Reading substitutions in a minibinder against a plant UBC domain

The target is a UBC core domain-containing protein from flowering plants (Mesangiospermae): MSTAARKRLMRDFKRLQQDPPAGISGAPEDNYIMLWNAVIFGPDDTAWDGGTFKMTLQFTEDYPNKAPSVRFVSRMFHPNIYADGNICLDILQNQWSPIYDVAAILTSIQVQLSPTFSC

The starting design was a helical minibinder of 93 residues: DDDEDDRELFILNIYKLLFNLVENNQKSQADKIVKRAIKLVKEYAKEKGKSKDFVRKAKKELKRFKREYKKGDKEREDFKLLQKAMKKLMKLR

The starting site ran from target Met10, Phe13 and Lys14 through Ser25 to Pro28 and on to Val39, Phe41, Asp44 and Lys54. The binder covered it with helices 1 and 4 and the loop preceding helix 4. All structures were computed, and every effect described rests on a model's assessment of the interface, with nothing measured. Each variant was made from the baseline, the best design up to that point.

The takeaway for p.Phe19His/p.Arg76Lys/p.Gln83Val was that predicted binding deteriorated sharply. The variant could not be placed reliably. Binder Phe19 had covered target Ser25 to Ala27, binder Arg76 had paired with target Asp44 and Asp49, and binder Gln83 had hydrogen-bonded to target Ile24 and Ser25. Any of these changes could have been responsible.

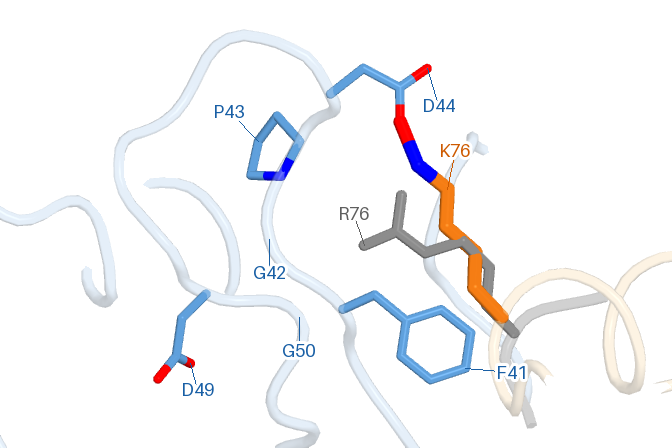
The p.Arg76Lys substitution by target Phe41, Asp44 and Asp49, with the old side chain gray, the new one orange and target residues blue. Here and below, any dashes link polar atoms that lie close in one sampled model; the description keeps to bonds found in a majority of the models.

Built from the same baseline, p.Leu12Trp was the weaker predicted binder. Leu12, on helix 1, had nestled against target Met10, Phe13 and Pro28. Tryptophan gave no dependable pose, perhaps because its broad ring did not fit there.

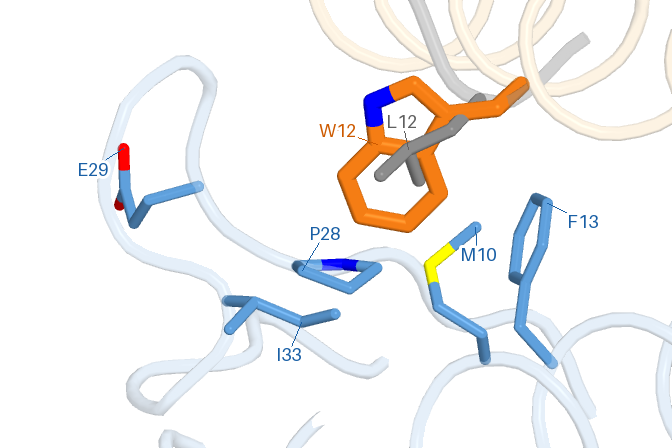
The p.Leu12Trp substitution with target Met10, Phe13 and Pro28.

Predicted affinity after p.Glu75Leu improved. In the binder's loop, glutamate had touched target Phe41 and formed a salt bridge with target Lys54. Leucine kept only the Phe41 contact, and binder Lys80 lost its bridge to target Asp44. A nonpolar partner for the aromatic ring apparently outweighed those losses. This variant became the baseline.

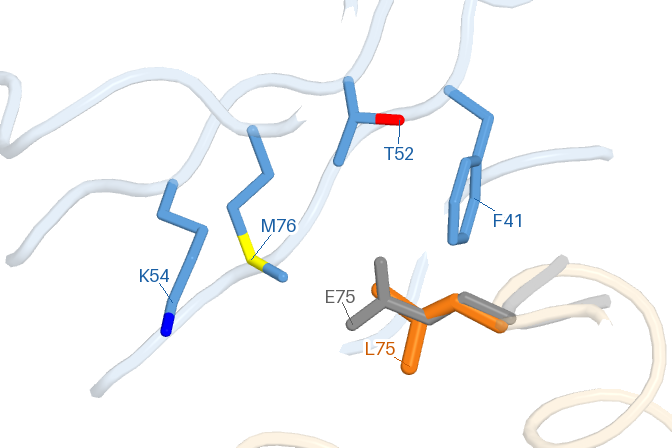
The p.Glu75Leu substitution with target Phe41 and Lys54.

Applied next, p.Glu8Tyr was predicted to be detrimental. On helix 1, a salt bridge to target Lys14 gave way to packing against target Met10 and Lys14. Binder Tyr15 gained a hydrogen bond to the target backbone, but binder Leu12 left Met10. In this pose, the ring seemingly could not replace the charge pair.

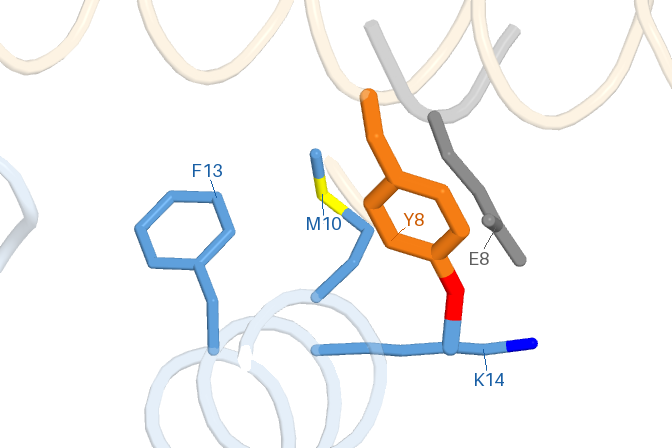
The p.Glu8Tyr substitution with target Met10 and Lys14.

The p.Phe79Tyr variant was expected to associate less readily than the baseline. Both rings lay against target Ser25, Val39 and Phe41 from helix 4, although binder Glu23 lost touch with Val39. The added hydroxyl may have been unwelcome on a largely nonpolar patch.

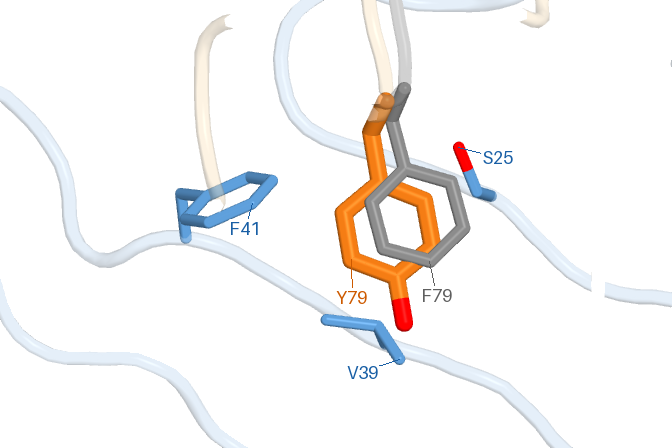
The p.Phe79Tyr substitution with target Ser25, Val39 and Phe41.

By prediction, p.Arg76Trp rendered the binder far less potent. The loop arginine had combined packing on target Phe41, a hydrogen bond to the target Gly42 backbone and a salt bridge to target Asp44. Tryptophan has neither that charge nor that flexibility, which may be why no convincing complex emerged.

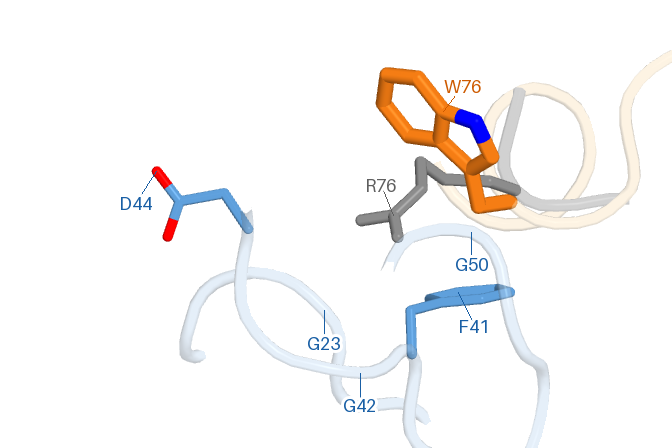
The p.Arg76Trp substitution with target Phe41, Gly42 and Asp44.

For p.Glu8Leu/p.Phe19Ala/p.Lys80Gln, the lesson was a steep fall in modelled binding. The pose became uncertain. Binder Lys80 no longer had a stable partner, but the other substitutions removed the charge facing target Lys14 and the ring covering target Ser25 to Ala27. Both failed combinations had replaced Phe19, though neither isolated it.

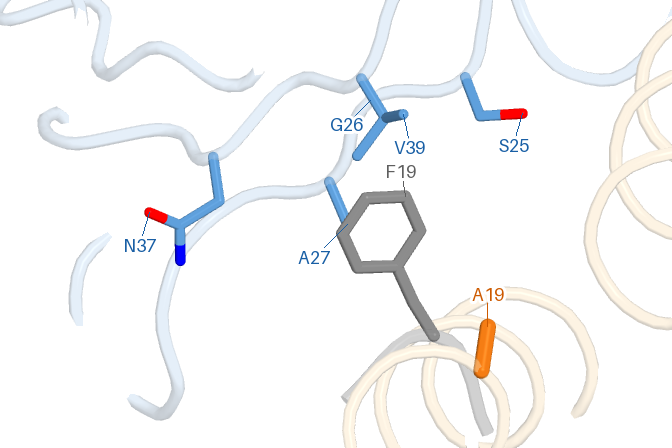
The p.Phe19Ala substitution, overlaid on the earlier pose, with target Ser25, Gly26, Ala27 and Asn37.

The p.Met90Asn variant came out as the stronger predicted binder. Methionine, on helix 4, had rested on target Gln17, whereas asparagine lay against target Asn94 in a shifted pose. The binder now used helices 1 and 2 on another surface, including target Arg15, Pro98, Ile99 and Phe117. The gain probably reflected this whole rearrangement more than the asparagine's own contact. This became the baseline.

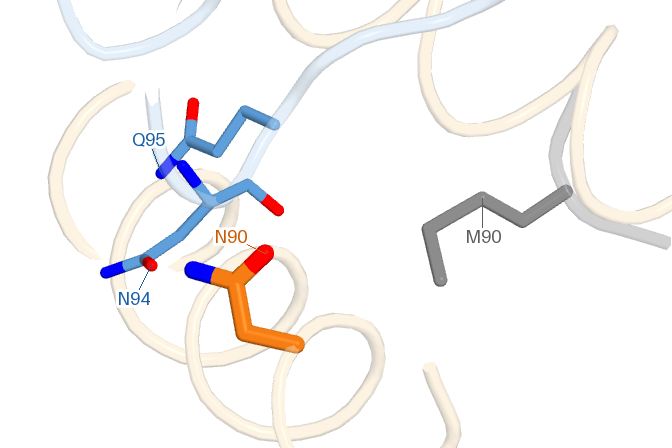
The p.Met90Asn substitution with target Asn94 and Gln95, the old binder overlaid on the new pose.

Computed affinity after p.Leu12Ile was reduced. Binder Leu12 had no regular partner in the new pose, but isoleucine met target Phe13 and Pro28 as the binder moved back toward its original site. Gaining local contacts did not help, presumably because a better arrangement was given up.

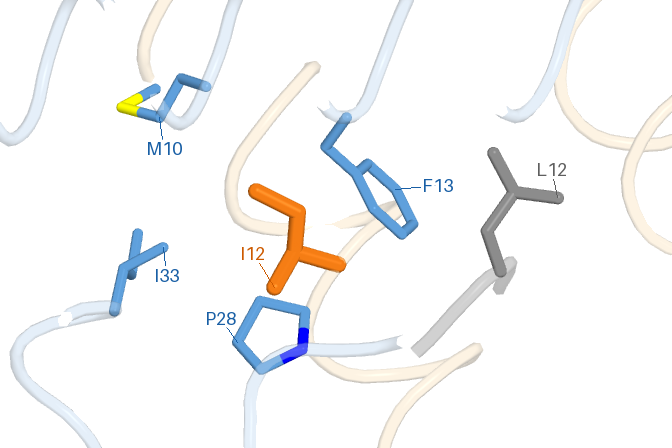
The p.Leu12Ile substitution with target Phe13 and Pro28, the old binder overlaid on the new pose.

On helix 2, p.Tyr44Trp was predicted to harm binding. Tyrosine had packed against target Pro98 and Ile99, while tryptophan found no lasting contact and the pose changed. The nonpolar patch appeared to suit the smaller ring.

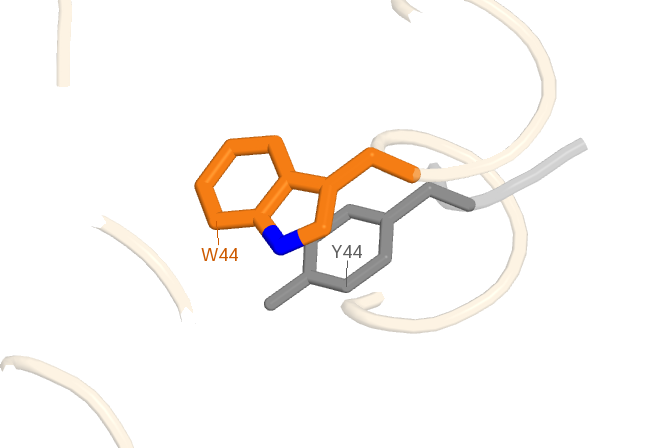
The p.Tyr44Trp substitution, the old binder overlaid on the new pose, with no target residue near enough to draw.

The p.Lys39Arg variant was modelled as associating about as readily as the baseline, and was not kept. Arginine, on helix 2, added packing on target Arg15 and a salt bridge to target Asp19, but like lysine it held a positive charge near Arg15. New contacts thus brought no clear benefit, possibly because repulsion persisted.

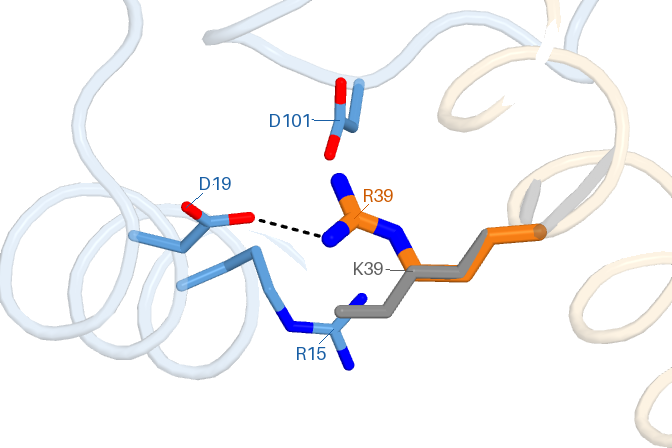
The p.Lys39Arg substitution with target Arg15 and Asp19.

In the model, p.Asn24His left the binder less potent. The asparagine on helix 1 had hydrogen-bonded to target Thr116. Histidine held no steady contact and the binder shifted, suggesting that the bond depended on the small amide's geometry.

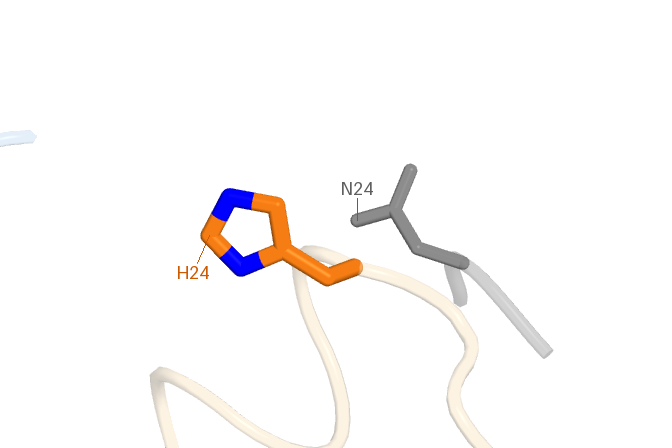
The p.Asn24His substitution, the old binder overlaid on the new pose, with no target residue in range.

The upshot of p.Asn20Leu was that predicted binding declined. Asparagine, also on helix 1, had lain against target Phe117. Leucine might seem a natural partner for that ring, yet it lost the contact. The binder moved, with its Lys16 and Lys80 recovering their starting partners, target Pro28 and Asp44.

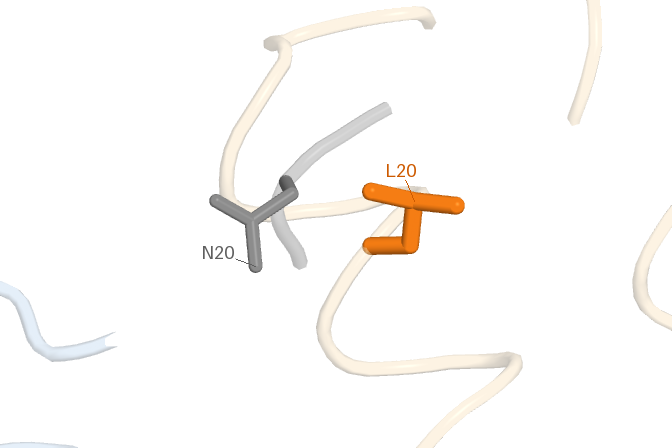
The p.Asn20Leu substitution, the old binder overlaid on the new pose, with no target residue nearby.

Made from the same baseline, p.Glu8Ile/p.Tyr15Lys/p.Arg64Lys was the stronger binder by prediction. None of these positions, on helices 1 and 3, consistently touched the target before or after, so the contacts did not explain the gain. Glu8 and Tyr15 had served the original site, and replacing them may have disfavored it. All three were carried into the new baseline.

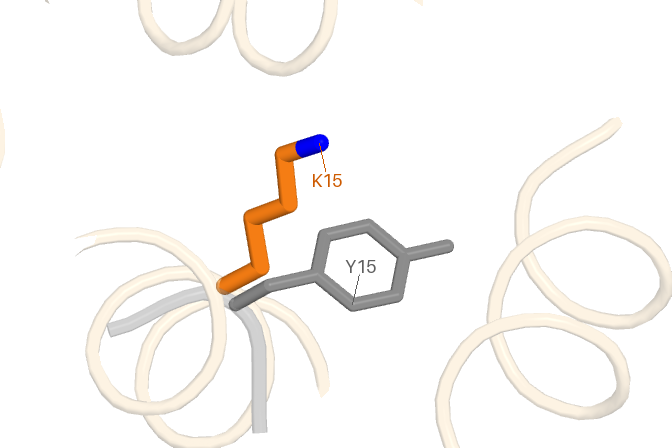
The p.Tyr15Lys substitution, with no target residue close enough to draw.

Expected affinity after p.Leu9Ala/p.Glu43Leu/p.Glu47Lys was greatly reduced. No trustworthy pose remained. Binder Leu9 had packed on target Gln95, while Glu43 and Glu47 on helix 2 had paired with target Arg15 and Arg11, respectively. Neutralizing one acid and reversing the other plausibly hurt, but the shortened Leu9 could also have contributed.

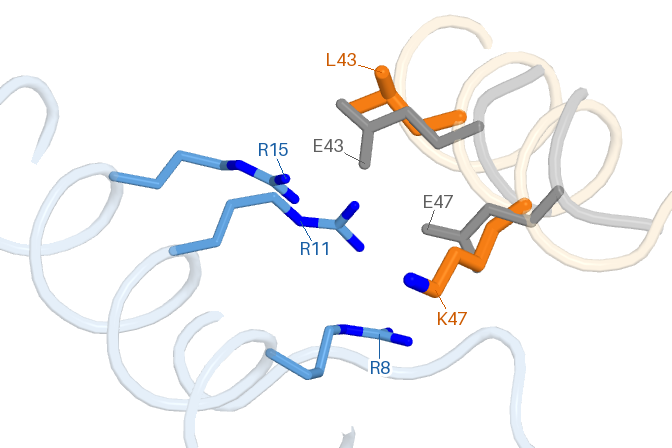
The p.Glu43Leu and p.Glu47Lys substitutions, overlaid on the earlier pose, with target Arg8, Arg11 and Arg15.

Applied alone, p.Arg76Lys was predicted to be about neutral, and the baseline stood. Neither loop side chain engaged the target in this pose. The result could not clear the same substitution in the first variant, whose baseline had used Arg76 at the interface.

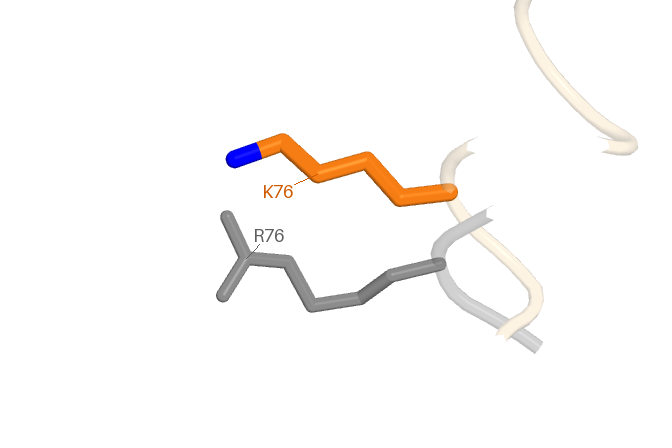
The p.Arg76Lys substitution, with no target residue within drawing distance.

The p.Arg7Gln variant was computed to associate far less readily. The arginine on helix 1 had only grazed target Ile99. With glutamine that contact vanished, the pose shifted and binder Asn13 left target Ile91. So faint a contact did not account for so large a loss.

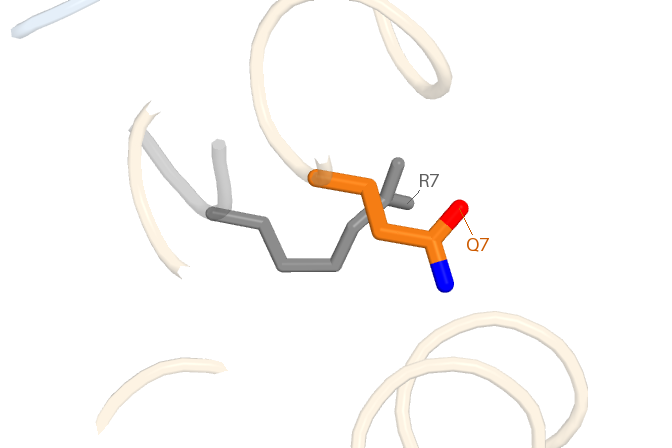
The p.Arg7Gln substitution, the old binder overlaid on the new pose, with no target residue close by.

According to the prediction, p.Met86Ile made the binder more potent. Both side chains packed on target Gln95 from helix 4, and binder Phe79 now reached target Phe117. The stiffer, branched isoleucine may have seated the helix better. It was kept.

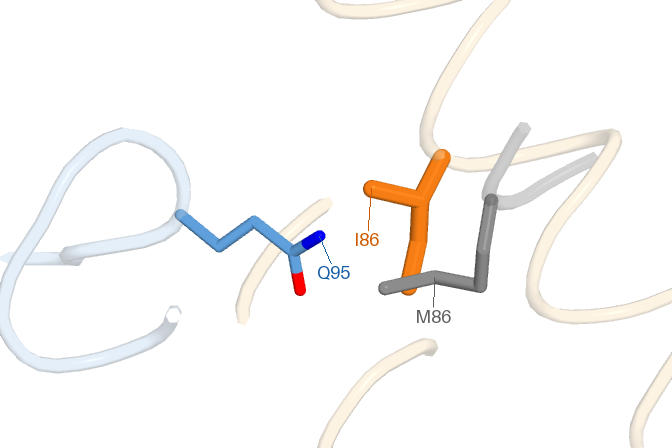
The p.Met86Ile substitution with target Gln95.

The best design overall carried p.Glu8Ile/p.Tyr15Lys/p.Arg64Lys/p.Glu75Leu/p.Met86Ile/p.Met90Asn. Its predicted binding was far better than the start's, and its interface was modelled with confidence.

The final sequence was: DDDEDDRILFILNIKKLLFNLVENNQKSQADKIVKRAIKLVKEYAKEKGKSKDFVRKAKKELKKFKREYKKGDKLREDFKLLQKAIKKLNKLR

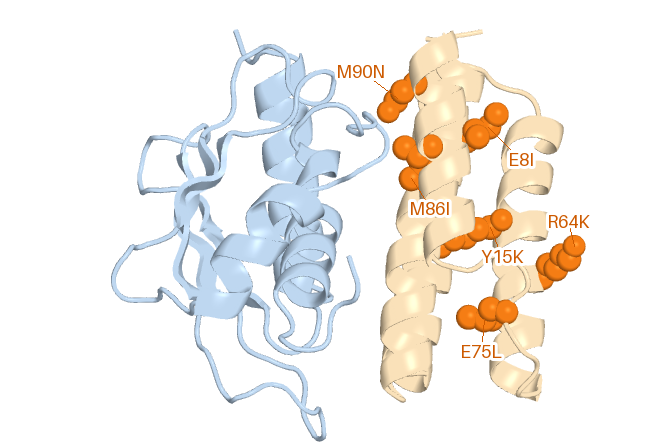
The final complex, with the target pale blue, the binder pale orange and side chains differing from the start as orange spheres.

The predictions favored the target surface spanning Ile91 to Phe117, together with its nearby arginines. There they favored acids at binder positions 43 and 47, facing target Arg8, Arg11 and Arg15, although these were tested only in combination. They preferred Tyr44 on target Pro98 and Ile99, small amides at 20 and 24 for target Phe117 and Thr116, isoleucine at 86 against target Gln95, and arginine at 7. Binder Phe10, Leu17, Leu21 and Ile33 supplied nonpolar packing, and binder Arg36 paired with target Asp19, but none of these was varied. The changes to avoid, by these predictions, were a larger ring at 44, replacement of those amides or Arg7, and substitutions that drew the binder back toward its starting site.